# Fitting a nanobody to the charged surface of CbpM

How can a binder cover a patch where arginines and glutamates sit side by side, flanked by tryptophans? Charged groups need polar partners when water is displaced, while aromatic rings favor close packing. This is the problem posed by our site on CbpM, a chaperone modulatory protein from Gammaproteobacteria. All structures and outcomes here are computed predictions, untested by experiment.

Target sequence: MMSTLVRITVSEFCEQEGLSRRTVAELVECDVARPLNEGSAADWQFDATGVHWMKRAIRLQRDFELDWVTVATMIDLLRQRERLLKENQNLRRQLGRFLKSEEH

Starting nanobody: QVQLVESGGGLVQAGGSLRLSCAVSGRTFSDYFYGWFRQAPGKEREFVAGISGRSGFTYVADSAKGRFTISRDNAKNSVYLQMDSLKPEDTALYYCAAVKAGVSGDGDSASAYQYWGQGTQVTVSS

Computed backbone of the complex, before any changes:
Amino acid sequence: MMSTLVRITVSEFCEQEGLSRRTVAELVECDVARPLNEGSAADWQFDATGVHWMKRAIRLQRDFELDWVTVATMIDLLRQRERLLKENQNLRRQLGRFLKSEEH
Amino acid sequence: QVQLVESGGGLVQAGGSLRLSCAVSGRTFSDYFYGWFRQAPGKEREFVAGISGRSGFTYVADSAKGRFTISRDNAKNSVYLQMDSLKPEDTALYYCAAVKAGVSGDGDSASAYQYWGQGTQVTVSS
Repeated sequence: MMSTLVRITVSEFCEQEGLSRRTVAELVECDVARPLNEGSAADWQFDATGVHWMKRAIRLQRDFELDWVTVATMIDLLRQRERLLKENQNLRRQLGRFLKSEEH
Repeated sequence: QVQLVESGGGLVQAGGSLRLSCAVSGRTFSDYFYGWFRQAPGKEREFVAGISGRSGFTYVADSAKGRFTISRDNAKNSVYLQMDSLKPEDTALYYCAAVKAGVSGDGDSASAYQYWGQGTQVTVSS
């Protein structure tokens, strides 16, 4: 599926998840997600990545009854972990190509 | 704590305009989300519009979209509601409310807000 076909407005997301617009505004201000477009929150749209992190943040808040600042810190750590895992995977592939090259 | 004082209400003819003001004191203005609510006789308090004190981005209830604009002035510690194209249905007591940013809650419901003003009456005559 193309990313342009998985765009959701703030209104659609709020209706889908049973959330207020203030909740989405909190998530954006805490850098959990960035809207694809600038301007009024009423016109914000999010792609699949933004939706993914917002849904994870909402789950953490509901499961642990945390404030949004604490949730955002946890999301930051989860993103960092995913980035480091991908770097590790890439370095292992590069090392594997190097080791195969040196064997031959 | 946070103190909120509304002003600018009054009597206006249908189709007219009013600007409500909310003076905020007691705490750092930019640490809060602000909302305007209204309550008509016999009805529940209803969300109208909200604004972040920090970023200034806004959100407006569907019933007010296109007619009402919320804004803020951090230098004056004030929140404003510009109401245009007023209808008799807009007649209500209008409240300014605040909640500290980062506090989770049930969104735009009145129960999600910590501090409230005493309200300013808006009456729209036909």

Numbering is sequential along each chain, not by an antibody scheme. Each candidate is made from, and compared with, the parent, meaning the best design so far.

## Gly102→Tyr

In the binder's CDR3 loop, Gly102 hydrogen-bonds through its backbone to target Glu26 and to the backbone of target Trp68. With tyrosine here, the candidate is predicted to bind far worse. No reliable pose emerges, probably because so close an approach leaves no room for a ring.

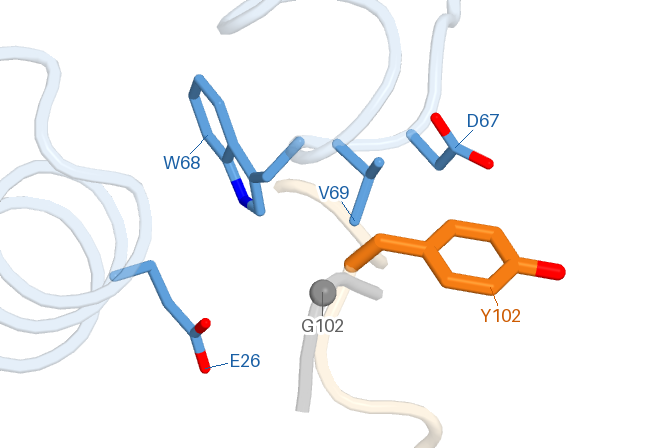
Gly102→Tyr, with the old residue in gray, the new in orange, and target Glu26, Asp67, Trp68 and Val69 in blue. Here and below, any dashes link polar atoms that lie close in one sampled model; a bond that most other predictions lack is treated as absent in the text.

## Phe57→Met + Thr58→Arg

In CDR2, Phe57 rests against target Ala25, Glu29, Ala41 and Trp44, while Thr58 shares a backbone hydrogen bond with Ala41. The pair scores below the parent, and its placement is uncertain. Losing the flat ring may matter, but the two effects cannot be separated.

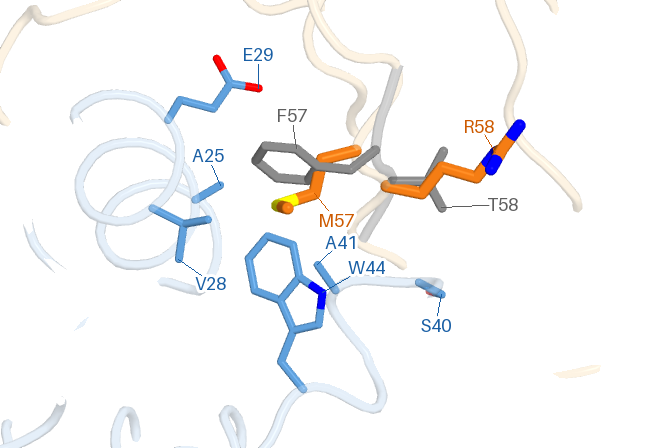
Phe57→Met + Thr58→Arg on the parent's pose, beside target Ala25, Glu29, Ala41 and Trp44.

## Ser55→Tyr

Ser55 of CDR2 lies against target Glu29 and hydrogen-bonds to it. Tyrosine is predicted to be damaging, and gives no dependable pose. Its hydroxyl presumably reaches too far to replace serine's.

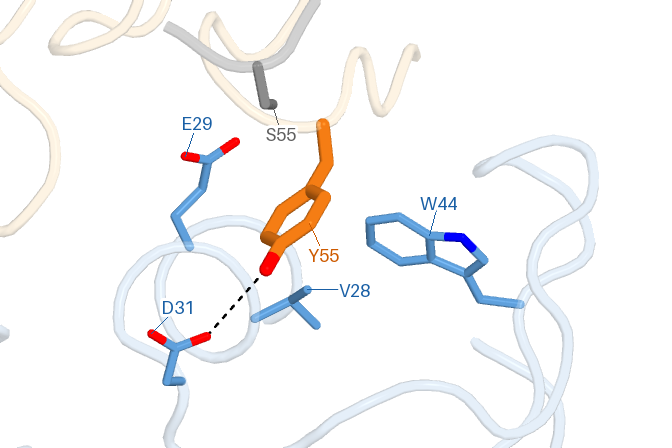
Ser55→Tyr near target Val28, Glu29, Asp31 and Trp44.

## Ser55→Asn

The same serine, partner to target Glu29, now becomes a compact amide. This candidate is expected to be a weaker binder, with its position unresolved. Asparagine can also donate hydrogen bonds, so serine's short reach may be what counts.

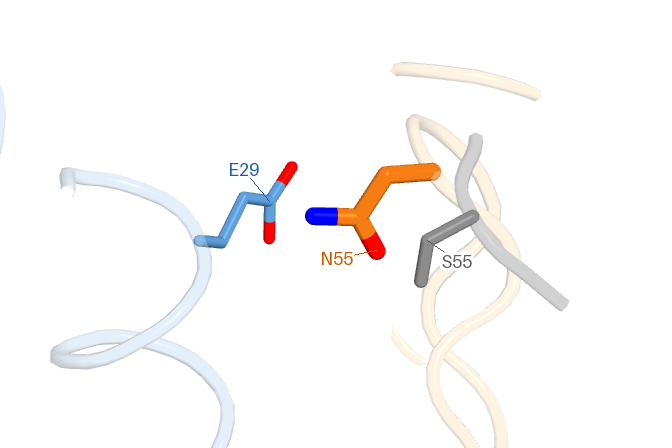
Ser55→Asn beside target Glu29.

## Lys100→Thr + Gly107→Pro

Within CDR3, Lys100 grazes target Glu26, and Gly107 brushes target Ser20 and Arg22. The modelled interface deteriorates sharply, leaving no trustworthy contacts. Proline could distort the loop, or the lost positive charge could matter.

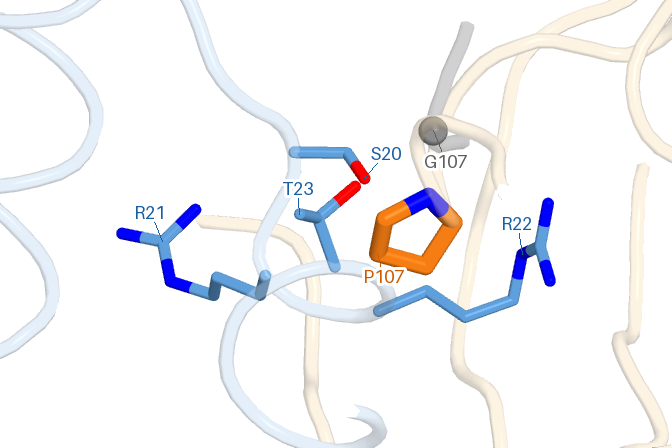
Gly107→Pro on the parent's pose, near target Ser20, Arg21, Arg22 and Thr23.

## Val103→Ser

Val103 in CDR3 hydrogen-bonds to target Arg22 through its backbone. Serine is predicted to be tolerated, scoring about level with the parent, which is retained. Ser103 only skims target Glu26, Asp67 and Trp68, but binder Gly107 gains a backbone hydrogen bond to target Ser20, perhaps offsetting the lost one.

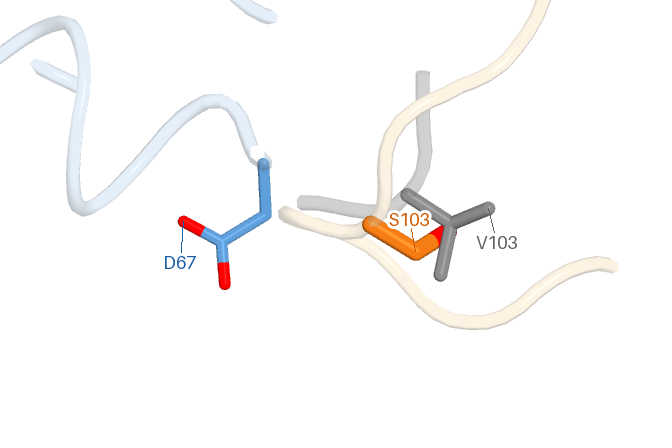
Val103→Ser beside target Asp67.

## Gly107→Leu

Binder Gly107, in slight contact with target Ser20 and Arg22, now changes alone. Leucine scores far below the parent and cannot be placed with confidence. The loop probably needs glycine's small size or flexibility, which would also fit the proline result.

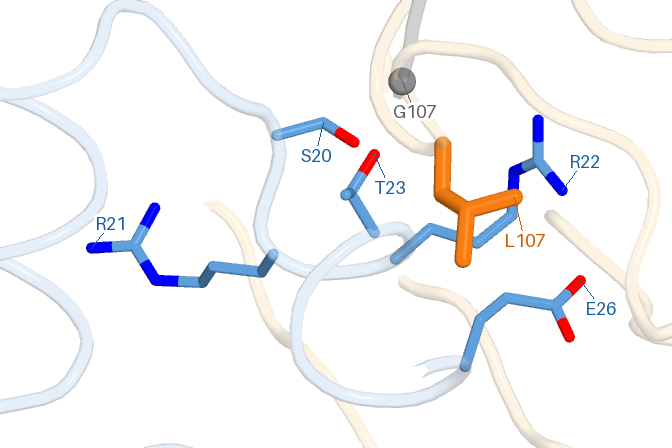
Gly107→Leu on the parent's pose, near target Ser20, Arg22 and Glu26.

## Tyr59→Gln

Tyr59 of CDR2 lies against target Arg21 and Arg22. The glutamine candidate is expected to be a much weaker binder, and lacks a convincing pose. A neutral amide may surrender the ring's packing against arginine without offering enough in return.

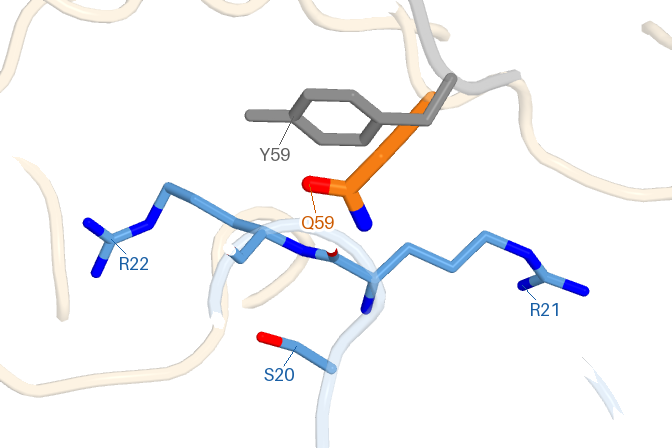
Tyr59→Gln on the parent's pose, beside target Ser20, Arg21 and Arg22.

## Phe33→Tyr + Phe57→Glu

Phe33 in CDR1 covers target Arg22, Ala25 and Glu26, while binder Phe57 meets target Ala25, Glu29, Ala41 and Trp44. Together the substitutions are predicted to be severely damaging, and no clear pose results. A carboxylate in a largely nonpolar patch beside Glu29 is the likelier culprit, though neither change is tested alone.

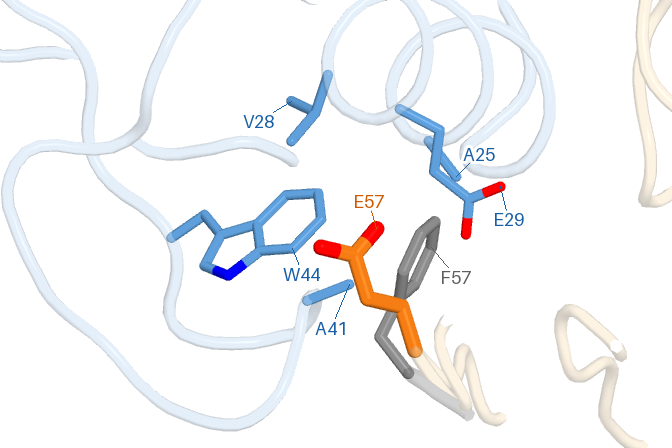
Phe57→Glu on the parent's pose, among target Ala25, Glu29, Ala41 and Trp44.

## Ala101→Asn + Val103→His + Asp106→Leu

In CDR3, Ala101 and Asp106 lightly touch target Glu26 and Ser20 respectively, and the Val103 backbone bonds to target Arg22. This combination is predicted to bind far worse. Added bulk may disturb the loop, but without a reliable pose the cause stays open.

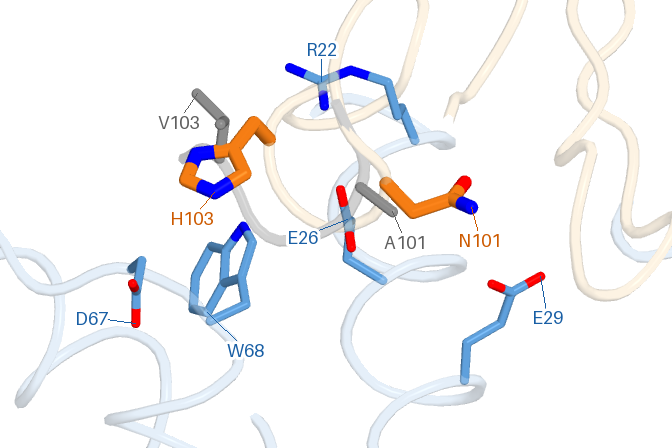
Ala101→Asn + Val103→His on the parent's pose, near target Arg22, Glu26, Asp67 and Trp68.

## Ser104→Pro + Asp106→Asn

Ser104 of CDR3 hydrogen-bonds to target Gln61 and leans on both it and Trp68; binder Asp106 grazes target Ser20. The modelled interface improves, and this candidate becomes the parent.

Pro104 gives up the hydrogen bond but nestles against target Gln61, Asp67 and Trp68, while Asn106 still only brushes Ser20. Binder Gly105 gains a backbone hydrogen bond to target Arg22, and binder Phe57 reaches target Val10. Proline may stiffen the loop in a useful shape, although removing the aspartate's charge could also contribute.

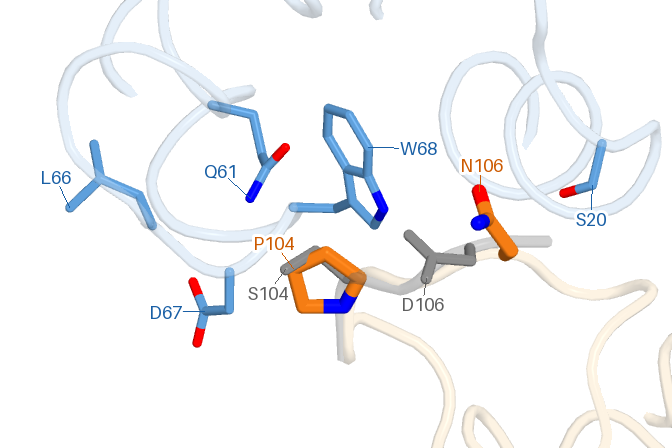
Ser104→Pro + Asp106→Asn with target Ser20, Gln61, Asp67 and Trp68.

## Ala101→Leu + Ala112→Gly

These CDR3 alanines make marginal contacts, Ala101 with target Glu26 and Ala112 with target Arg22. The candidate scores below the parent. Leu101 now presses on Glu26 and Gly112 stays peripheral, but binder Phe33 loses target Ala25 and Glu26, and binder Phe57 loses target Val10. A local gain seems to cost packing elsewhere.

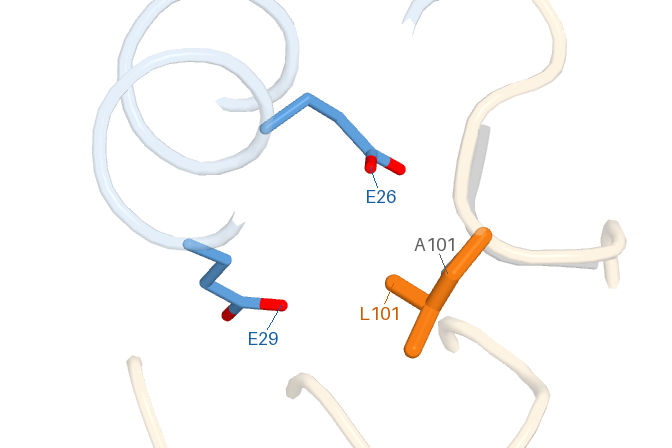
Ala101→Leu beside target Glu26 and Glu29.

## Arg54→Tyr + Tyr59→Asp + Ala101→Ser

In the parent's CDR2, Arg54 scarcely reaches target Glu29 and Tyr59 rests on target Arg21; in CDR3, Ala101 skims target Glu26. The trio is predicted to bind better and is carried forward.

Tyr54 lies against Glu29, and Asp59 adds a salt bridge to its packing with Arg21. Ser101 brushes target Arg22, Glu26 and Glu29. The binder's Lys100 backbone gains a hydrogen bond to Arg22, although its Phe33 loses target Ala25 and Glu26. Charge pairing may repay the loss of the ring at position 59 as neutral glutamine could not, but no single substitution can claim the gain.

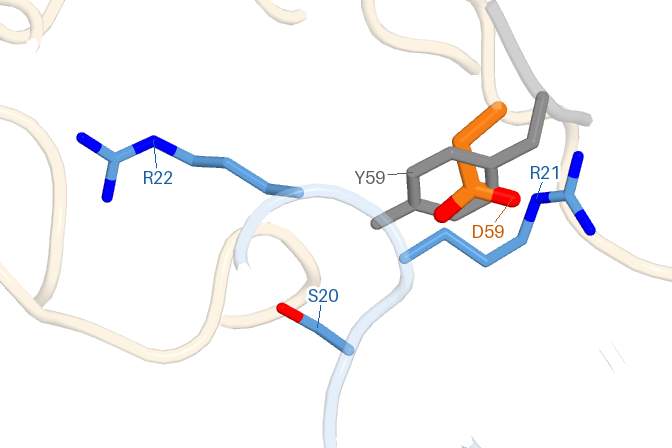
Tyr59→Asp beside target Ser20, Arg21 and Arg22.

## Tyr54→Met

The binder's new Tyr54 sits against target Glu29. With methionine, the modelled interface deteriorates greatly. Met54 keeps that contact, yet the backbone bond from binder Lys100 to target Arg22 disappears. The ring may steady the wider arrangement, though the contacts hardly explain so large a drop.

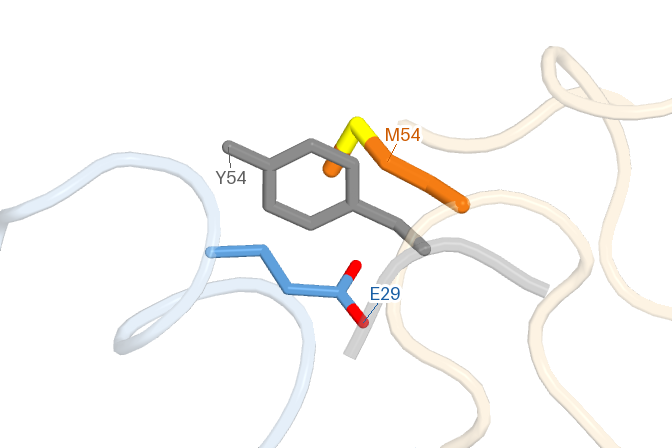
Tyr54→Met beside target Glu29.

## Phe57→Tyr + Gly102→Leu

Binder Phe57 now contacts target Val10, Arg21, Ala25, Ala41 and Trp44, and binder Gly102 retains its backbone bonds to target Glu26 and Trp68. A much weaker binder is expected from this pair, which has no credible pose. Crowding at position 102 would fit the earlier tyrosine result there; the effect of the hydroxyl at 57 remains unknown.

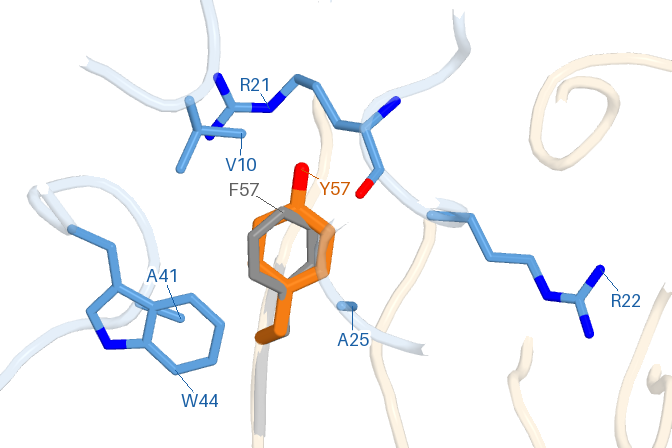
Phe57→Tyr on the parent's pose, among target Val10, Arg21, Ala25, Ala41 and Trp44.

## Phe33→Trp

In the current parent, Phe33 of CDR1 packs only against target Arg22. Tryptophan is predicted to be advantageous and joins the parent. It keeps the same partner, while binder Phe57 loses target Ala41. The broader, electron-rich ring may suit arginine's positive charge, although no new contact accounts for the gain.

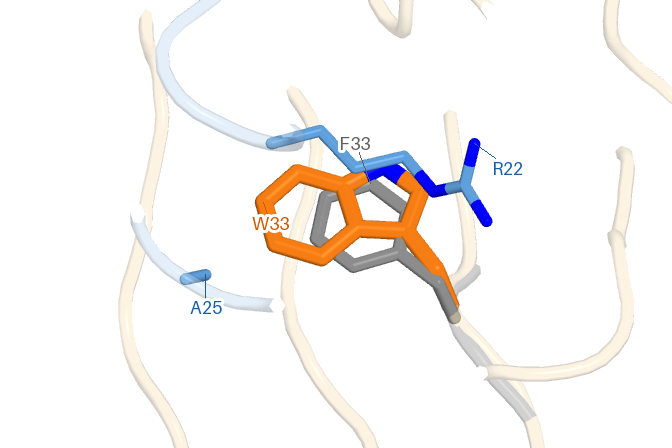
Phe33→Trp beside target Arg22 and Ala25.

## Trp33→Glu + Phe57→Gln + Pro104→Ala

All three binder loops change: Trp33 covers target Arg22; Phe57 meets target Val10, Arg21, Ala25 and Trp44; and Pro104 adjoins target Gln61, Asp67 and Trp68. The candidate scores far below the parent and adopts a different pose. Glu33 forms a salt bridge with Arg22, but Gln57 retains only Ala25, and Ala104 grazes target Gly18 and Arg62. The charge pair apparently cannot replace so much ring packing.

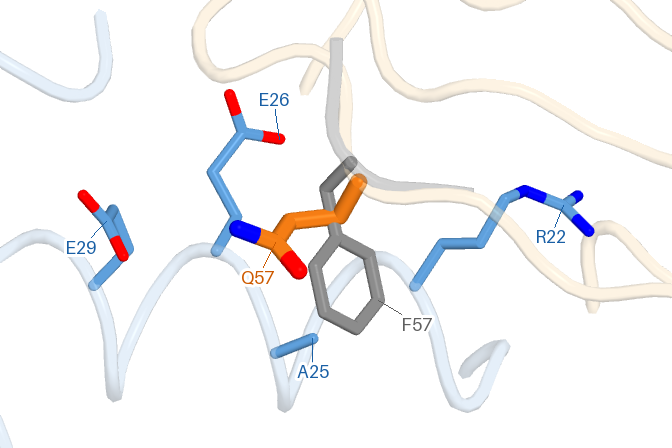
Phe57→Gln with the parent laid onto the candidate's pose, near target Arg22, Ala25, Glu26 and Glu29.

## Gly56→Ala

Gly56 in CDR2 has no consistent contact with the target. The alanine candidate is predicted to bind worse. Ala56 just reaches target Trp44; binder Trp33 gains target Ala25, binder Phe57 trades target Arg21 for Val24 and Val28, and binder Pro104 loses target Trp68. The added methyl may reshape CDR2 and shift the whole nanobody.

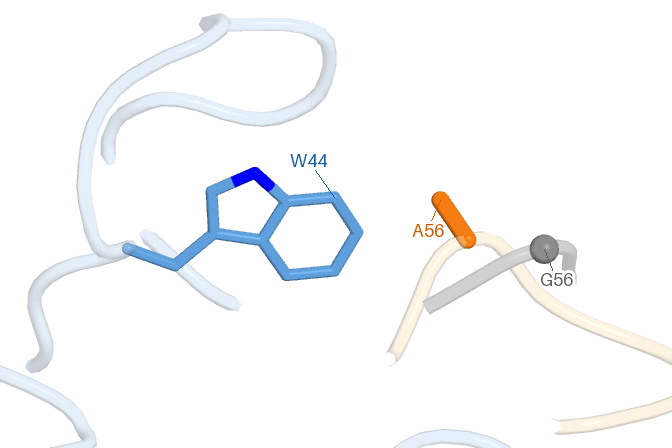
Gly56→Ala beside target Trp44.

## The resulting design

The best design carries Phe33→Trp + Arg54→Tyr + Tyr59→Asp + Ala101→Ser + Ser104→Pro + Asp106→Asn. It is predicted to bind far better than the starting nanobody, with a confidently modelled interface.

Final sequence: QVQLVESGGGLVQAGGSLRLSCAVSGRTFSDYWYGWFRQAPGKEREFVAGISGYSGFTDVADSAKGRFTISRDNAKNSVYLQMDSLKPEDTALYYCAAVKSGVPGNGDSASAYQYWGQGTQVTVSS

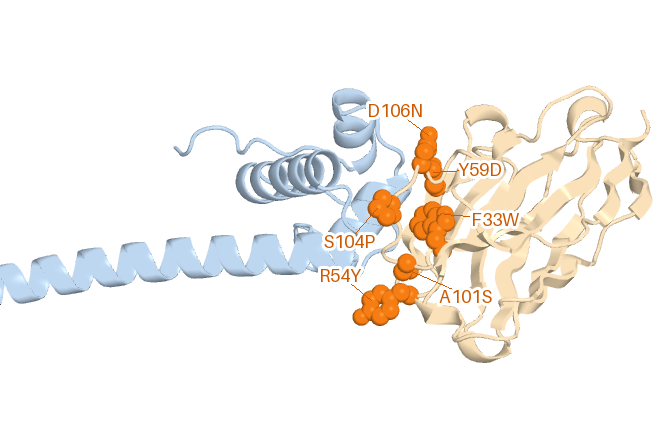
The whole complex, with CbpM pale blue, the nanobody pale orange, and side chains that differ from the start as orange spheres.

## What CbpM wants from a binder

The predictions favor different partners for the target's neighboring arginines. Arg21 takes a carboxylate from binder Asp59 and a backbone bond from Thr58. Arg22 takes a large aromatic ring at binder position 33, packing from Val99, and hydrogen bonds from the CDR3 backbone at 100, 103 and 105.

In CDR2, they favor short hydroxyls at Ser52 and Ser55 and a tyrosine at 54 around target Glu29, with binder Phe57 against target Val10, Ala25 and Trp44. In CDR3, the favored design sets Gly102 and Pro104 against target Trp68.

The models argue against enlarging the binder's glycines at 56, 102 and 107, lengthening Ser55, or trading the rings at 33, 54 and 57 for flexible or charged side chains.